The target was the two-component system response regulator OmpR from Aequoribacter fuscus, possibly a single domain of it: MCEDDTALAGELKQLLIDEGFLCEVAHSGSELDGLLAMKKPDILLLDLQLGAETGLDLANRYRQSMPSVPIVFLSAHGSEQNRIATYEAGAVLFLAKPFAPAELIAVLRSITSRMDLAVKIKLDQVAKRLIGCYRTRHLSEKEYTLLCNLALNYPELTPYDDLIDALSIDPSKDSRSYLEVIVSRLRSKLLRLHEPPLKVLNKTRQGYVLNQAIELD

The starting design was a 94-residue minibinder: SEIEEMAARAVDVILNRGRTLSAEERQRRLRRLAAELAQQFNPESLRRVKERAQELVERRASGREQEAALNNVEIFFNKQIKKARRAERERAAQ

Backbone model:
């Protein structure tokens, strides 16, 4: 939680602890940066008004580094312009001050419940379809073969030479370039597929690895 | 037969009939099986386990489900065979 009003921050912290949450408080953006360097939160609770820095500035910065962490904004009553800006920054929820303590708790419990019910990415091996929460993508034979190898080896990386063999690419000076083309095509099909995003990570001079497990059907 | 037992265990995990295993549990079981295979079998014996696993898939599944399972058997066992060959090469170099 980031709130510059120390009396309000203290009251909210105690409320959250009483309801079974772990809560750490920052009173400024620089203090929050320090806390986040130590550990990643499950939920960010940000006041839009933080003195020299706005909660929107913080949200934009953290959205890039922690895109899977839901953000709840606390705002002064009647600020429609701030509400629109929070949607553009990707806010999950917005609470106008003053708010009932029960309202805050209900919002936080709703968010945690949805995190437990998150849909998993599924590869339908019969239809060669990759099913995410946003869309379903048909895979070509080479994209399918690439993804199957990465998925079955997860969380271990798959060496470049093993992927070249699996894709039946002639071992030559150009084999790595051809592998990169297939990886690029797969990455294009992963765009806007799922939240959190499925990514094919390159471990330089070693191989490729997925950033999460997927279900193989 | 040790070959038959290992092939059957691999096929059970790979087919995942009834969808009883999550993606993470399936991978955990495959890693555990891989470790046992590395301790018990050389590359030639692993090829025989792979062949038996392919036969079991052909008997237990059909159509496109069979194709998917055969693909997964191929990927899993080829990795184990490559690891076993690498380990033999390293022992010979010492």
């Amino acid at each position: 939680m980031c709130e510059d009003d120390t009396a309000l921050a203290g009251e909210l912290k105690q409320l959250l602890i009483d309801e079974g949450f772990l809560c750490e408080v920052a009173h400024s953006g620089s203090e929050l940066d320090g806390l986040l360097a130590m550990k990643k939160p499950d939920i960010l609770l940000l006041d839009l008004q933080l003195g020299a820095e706005t909660g929107l500035d913080l949200a934009n910065r953290y959205r890039q580094s922690m895109p899977s962490v839901p953000i709840v904004f606390l705002s002064a009553h009647g600020s429609e312009q701030n509400r629109i800006a929070t949607y553009e920054a990707g806010a999950v929820l917005f609470l106008a001050k003053p708010f009932a303590p029960a309202e805050l708790i209900a919002v936080l419990r709703s968010i945690t419940s949805r995190m437990d019910l998150a849909v998993k990415i599924k590869l339908d091996q019969v239809a060669k379809r990759l099913i995410g929460c946003y869309r379903t993508r048909h895979l070509s034979e080479k994209e399918y073969t690439l993804l199957c190898n990465l998925a079955l080896n997860y969380p271990e990386l798959t060496p470049y030479d093993d992927l070249i063999d699996a894709l039946s690419i002639d071992p030559s000076k150009d084999s790595r370039s051809y592998l990169e083309v297939i990886v690029s095509r797969l990455r294009s099909k992963l765009l806007r597929l799922h939240e959190p995003p499925l990514k094919v990570l390159n471990k330089t001079r070693q191989g490729y690895v997925l950033n999460q497990a997927i279900e193989l059907d | 037969s040790e070959i038959e037992e290992m092939a059957a265990r691999a096929v059970d995990v790979i087919l995942n009939r009834g969808r009883t295993l999550s993606a993470e549990e399936r991978q955990r079981r495959l890693r555990r099986l891989a470790a046992e295979l590395a301790q018990q079998f050389n590359p030639e014996s692993l090829r025989r386990v792979k062949e038996r696993a392919q036969e079991l898939v052909e008997r237990r599944a059909s159509g496109r489900e069979q194709e998917a399972a055969l693909n997964n058997v191929e990927i899993f066992f080829n990795k184990q065979i490559k690891k076993a060959r690498r380990a033999e090469r390293e022992r010979a170099a010492q």

The site combined a largely nonpolar patch, around the target's Cys148 and Leu152, with a polar border that included Gln125, Asn149 and the acidic Asp162 and Asp165. The binder laid its fourth helix across this surface, while its second helix met the target strand carrying Glu215 and Leu216. All structures and outcomes were computed, and none was confirmed by experiment. Each trial was compared with the reference, meaning the best design up to that point.

Trial 1 put tryptophan in place of Glu65 and was predicted to bind about as well as the start. The glutamate, on the fourth helix, had no steady partner, whereas the indole rested against the target's Val126 and Asp217. The extra contact brought no evident benefit, and the edit was dropped.

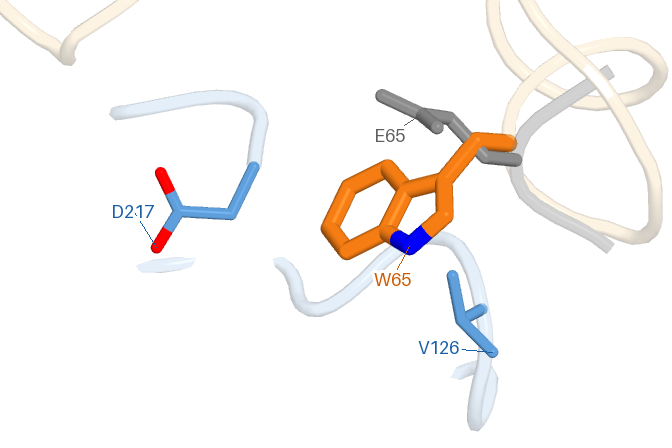
Tryptophan in place of Glu65 near the target's Val126 and Asp217, with the old side chain gray, the new one orange and target residues blue. Here and below, any dashes link polar atoms that lie close in one sampled model; the text follows the consensus of the predictions, so the two can differ.

Trial 2 combined proline in place of Arg26, leucine in place of Glu65 and leucine in place of Ile75, and came out behind. Arg26, on the second helix, had hydrogen-bonded to the backbone of the target's Leu216, and Ile75 had nestled against the target's Cys148, Asn149 and Leu152. The variant could not be placed reliably. Proline cannot donate that hydrogen bond and tends to disrupt helices, but its effect was not isolated.

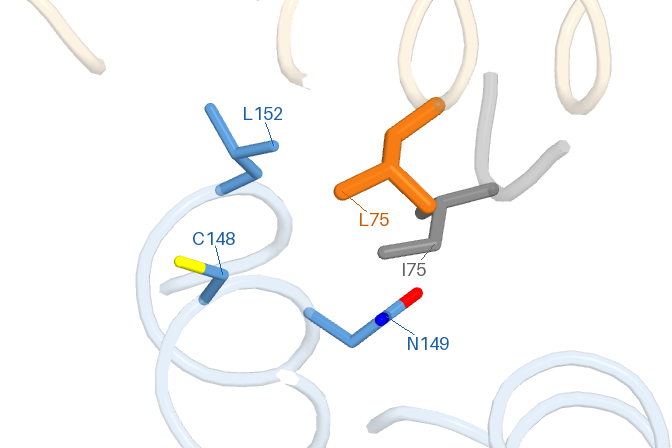
Leucine in place of Ile75, with the target's Cys148, Asn149 and Leu152.

In trial 3, aspartate in place of Ile75 was predicted to be harmful. No dependable arrangement of the complex emerged. The likely reason was that a short, charged side chain would lose isoleucine's nonpolar contacts and pay to shed water beside the target's Cys148 and Leu152.

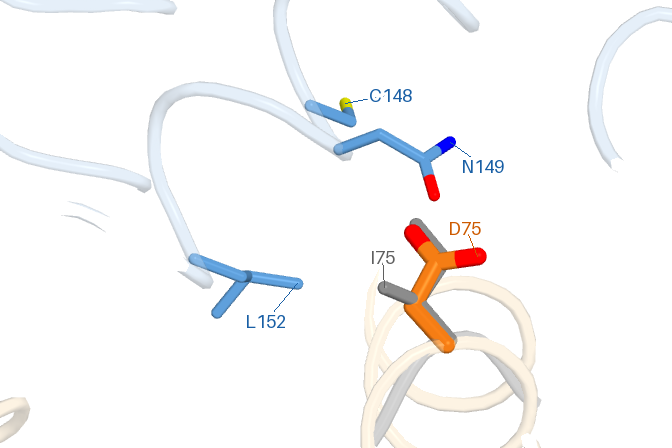
Aspartate in place of Ile75, overlaid on the reference pose beside the target's Cys148, Asn149 and Leu152.

Trial 4 introduced glutamate in place of Asn71, phenylalanine in place of Asn72 and arginine in place of Lys82, all on the fourth helix. It was predicted to bind far better and became the reference. Asn71 had only grazed the target, but Glu71 formed a salt bridge with its Lys128 and lay against its Tyr144, despite the like charge of its nearby Glu141. Phe72 gave up a hydrogen bond to the target's Gln125 and spread its ring over that residue, Leu152 and Leu216. Lys82 had paired with the target's Asp162 and Asp165; arginine kept the latter salt bridge, leaned on Asp162 and hydrogen-bonded to Asn149.

The binder also shifted. Among other changes, its Arg26 gained a hydrogen bond to the target's Gln125, its Ile75 left the target's Leu152, and its Lys79 lost a salt bridge to the target's Glu156. Charge pairing and nonpolar burial plausibly both contributed, but no single edit could be credited.

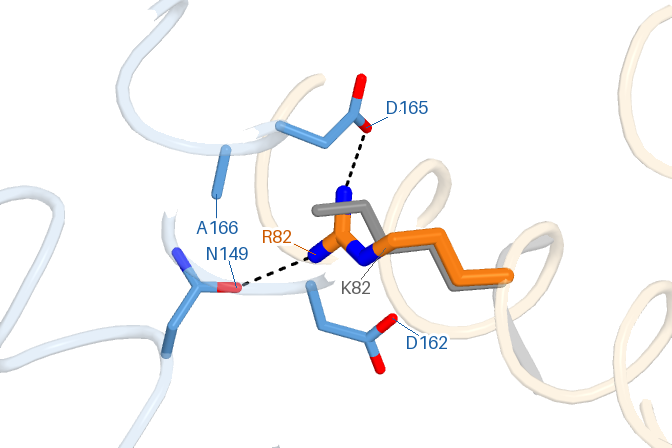
Arginine in place of Lys82, with the old binder overlaid on the new pose, near the target's Asn149, Asp162 and Asp165.

Arginine in place of Glu2, in trial 5, came out ahead and was carried forward. Neither side chain at this first-helix position touched the target steadily, so the contacts did not explain the gain.

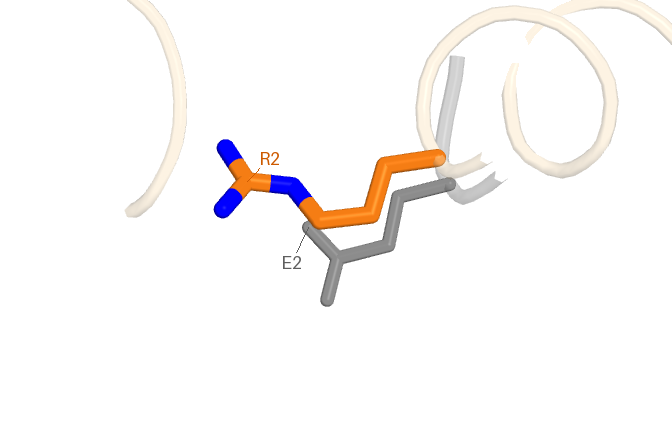
Arginine in place of Glu2, with no target residue close enough to draw.

Trial 6 put arginine in place of Glu71, arginine in place of Phe76 and glutamate in place of Arg86, and was predicted to bind far worse. In the reference, Glu71 paired with the target's Lys128, Phe76 brushed its Leu152 and Arg86 paired with its Asp162. The variant's placement was uncertain, but the charge reversals probably turned attraction into repulsion.

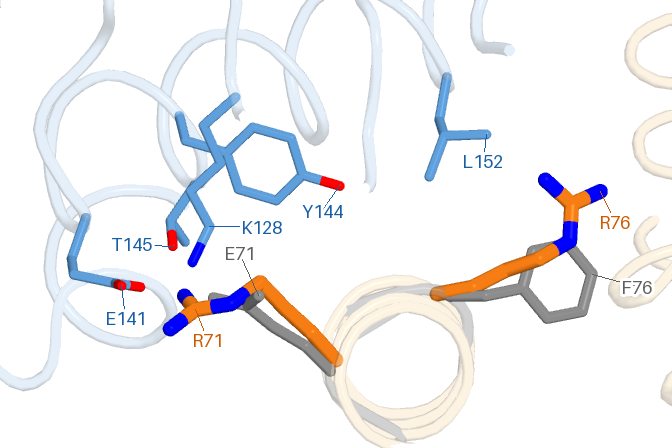
Arginine in place of both Glu71 and Phe76, overlaid on the reference pose near the target's Lys128, Glu141, Tyr144 and Leu152.

In trial 7, glutamine in place of Lys79 was predicted to be helpful and joined the reference. The lysine, on the fourth helix, had lain against the target's Leu152 and Asn153, hydrogen-bonding to the latter. The shorter, neutral glutamine bonded instead to the backbone of the target's Asn149. Meanwhile the binder's Lys83 took over the bond to Asn153, and its Gln27 settled against the target's Leu216. The benefit may have come from this rearranged network.

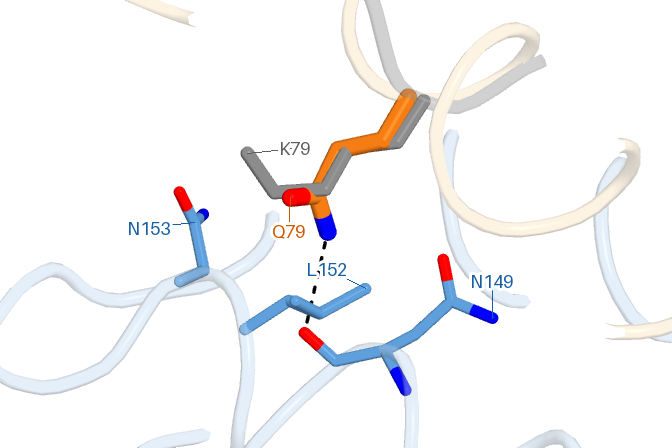
Glutamine in place of Lys79, with the target's Asn149, Leu152 and Asn153.

Trial 8, lysine in place of Arg64, was predicted to be harmless but was not adopted. Arginine, early in the fourth helix, had touched the target's Val126 and hydrogen-bonded to its backbone. Lysine scarcely reached it, suggesting that the bond contributed little.

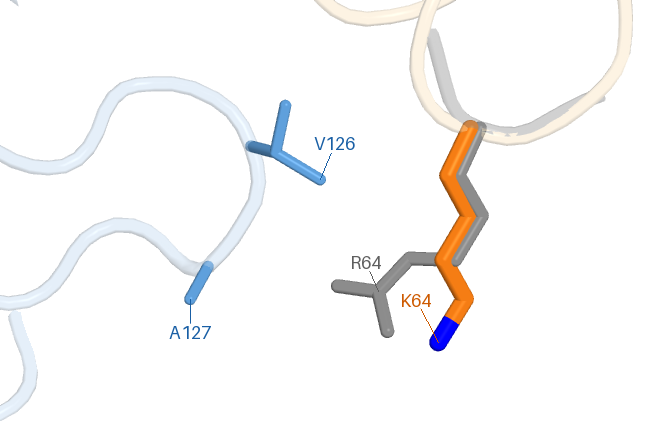
Lysine in place of Arg64, with the target's Val126 and Ala127.

Trial 9 used tyrosine in place of Arg26 and tryptophan in place of both Ile75 and Arg86, and came out far behind. The edits removed the side chains that had hydrogen-bonded to the target's Gln125 and Leu216, covered its Cys148 and paired with its Asp162. No trustworthy pose resulted, so crowding by the large rings and loss of polar partners both remained possible causes.

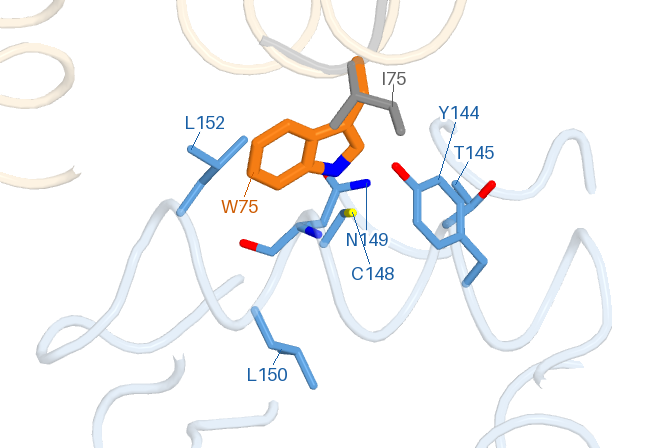
Tryptophan in place of Ile75, overlaid on the reference pose among the target's Tyr144, Cys148, Asn149 and Leu152.

With tyrosine in place of Phe72, serine in place of Ile75 and tyrosine in place of Gln79, trial 10 was predicted to bind far worse. Phe72 and Ile75 had covered the target's nonpolar patch, while Gln79 bonded to its Asn149. The new geometry was unresolved. Hydroxyl groups may have suited the patch poorly, or a ring at binder position 79 may not have fitted.

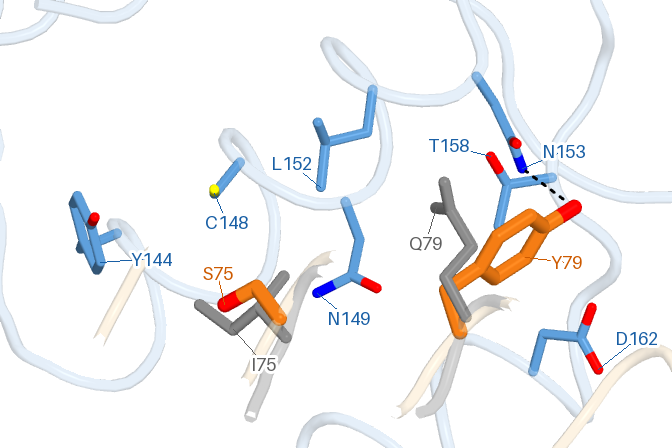
Tyrosine in place of Gln79 and serine in place of Ile75, near the target's Cys148, Asn149, Leu152 and Asn153.

Leucine in place of Glu71 came out behind in trial 11. It preserved contact with the target's Tyr144 but could not pair with Lys128, and the binder's Gln27 lost its hold on the target's Leu216. The salt bridge apparently outweighed any repulsion from the target's Glu141.

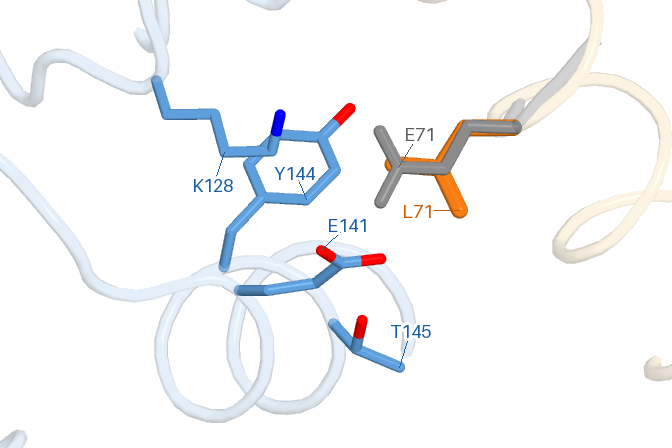
Leucine in place of Glu71, with the target's Lys128, Glu141 and Tyr144.

Trial 12 placed leucine in place of Glu24 and came out level, leaving the reference unchanged. Neither residue at this second-helix position engaged the target steadily. A new hydrogen bond from the binder's Arg31 to the backbone of the target's Tyr154 brought no apparent advantage.

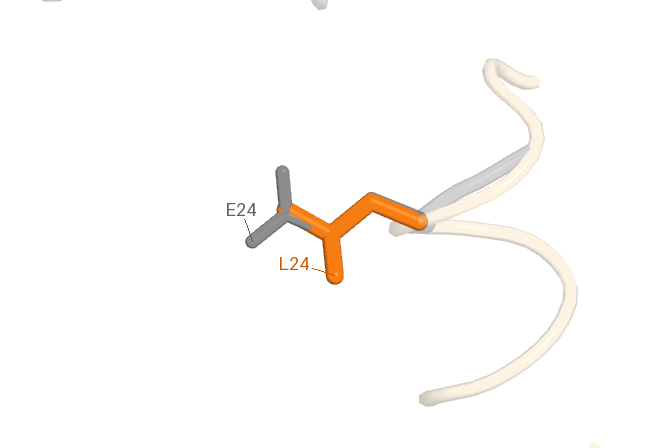
Leucine in place of Glu24, with the old binder overlaid on the new pose and no target residue near enough to draw.

In trial 13, alanine in place of Glu71 was predicted to be very harmful. Alanine held neither Lys128 nor Tyr144 of the target, and the binder's Arg26 and Gln27 lost bonds to the target's Gln125 and Leu216, respectively. Set beside the smaller loss with leucine, this suggested that both glutamate's charge and its reach mattered.

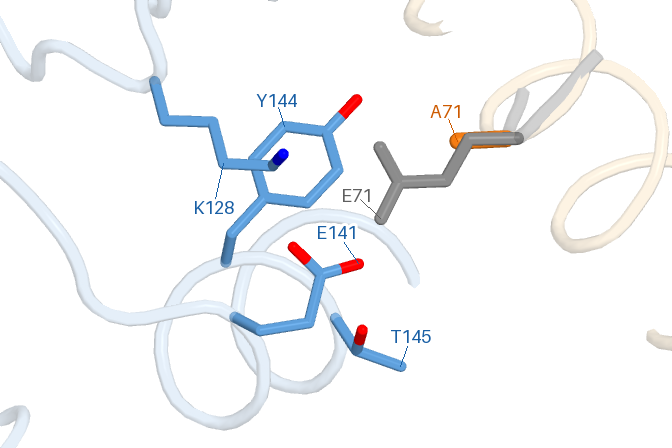
Alanine in place of Glu71, with the target's Lys128, Glu141 and Tyr144.

Trial 14, methionine in place of Arg86, came out far behind. The salt bridge from this late fourth-helix position to the target's Asp162 disappeared, and nothing steady replaced it. Methionine is long and flexible but neutral, which pointed to the charged tip as the important feature.

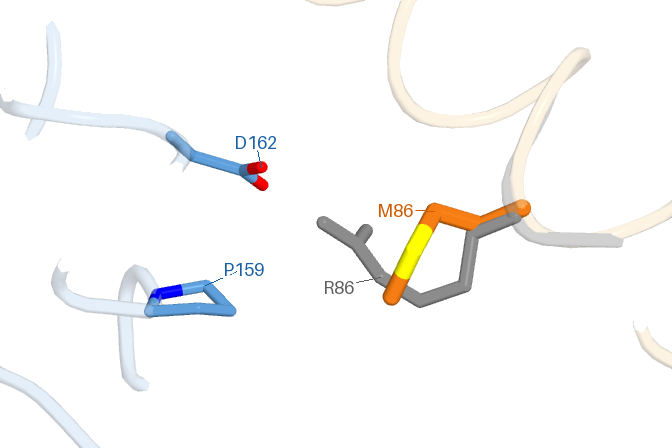
Methionine in place of Arg86, with the target's Pro159 and Asp162.

Trial 15 brought together threonine in place of Gln79, methionine in place of Arg82 and phenylalanine in place of Arg86, and was predicted to bind far worse. The original side chains had bonded to the target's Asn149, Asp165 and Asp162. The variant found no well-defined position, plausibly because nonpolar groups could not satisfy that acidic region. Since replacing Arg86 alone had already been costly, the other edits' shares were unknown.

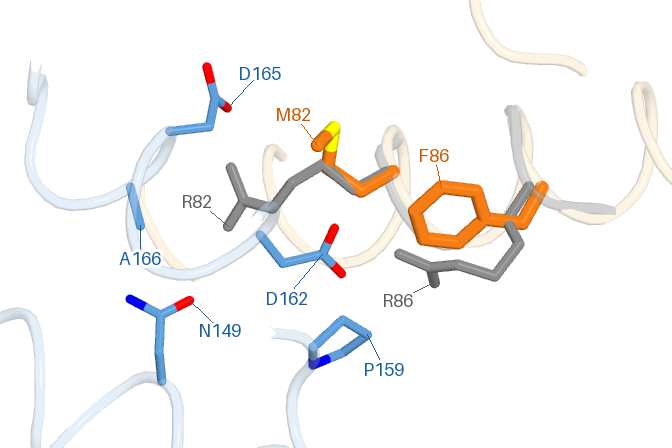
Methionine in place of Arg82 and phenylalanine in place of Arg86, overlaid on the reference pose near the target's Asn149, Asp162 and Asp165.

Glutamine in place of Arg64, in trial 16, was predicted to be neutral and was not kept. Like lysine, it lost the backbone hydrogen bond and only skimmed the target's Val126, so the positive charge seemed dispensable too.

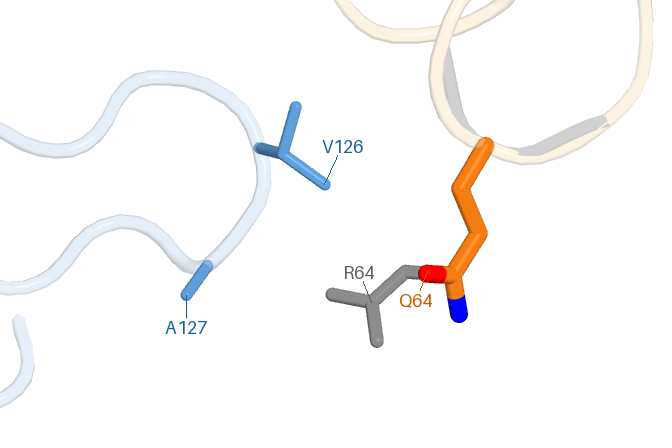
Glutamine in place of Arg64, with the target's Val126 and Ala127.

The best design was that of trial 7, which carried Arg2, Glu71, Phe72, Gln79 and Arg82. It had a confidently modelled interface and was predicted to bind far better than the start: SRIEEMAARAVDVILNRGRTLSAEERQRRLRRLAAELAQQFNPESLRRVKERAQELVERRASGREQEAALEFVEIFFNQQIRKARRAERERAAQ

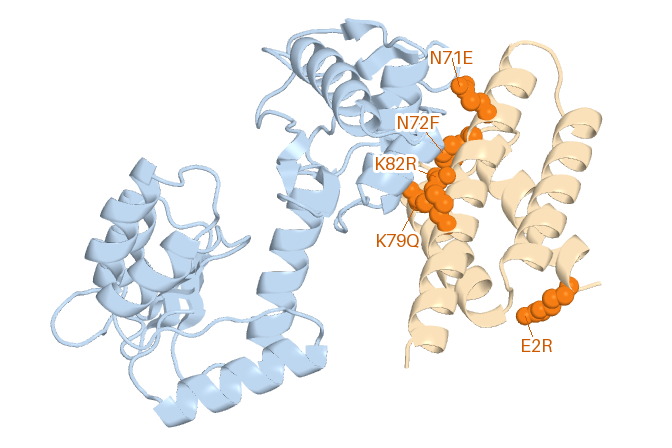
The final complex, with the target pale blue, the binder pale orange and side chains that differ from the start as orange spheres.

Against this target, the predictions favored a fourth helix with a nonpolar center and matched charges on either side. The binder's Phe72 and Ile75 covered the target's Cys148, Leu152 and Leu216, with a neutral amide at binder position 79 bonding alongside. On one side, the binder's Glu71 reached the target's Lys128 and Tyr144; on the other, its Arg82 and Arg86 met the target's Asp165 and Asp162. Among these charges, single edits directly supported Glu71 and Arg86. The binder's Arg26 and Gln27 held the target's strand, though neither was tested alone, and Arg2 was favored for unexplained reasons. Binder positions 24, 64 and 65 tolerated the single edits tried. The predictions argued against an acid at position 75, against removing the charge at 71 or 86, and, less certainly, against very bulky or small polar residues in place of Ile75.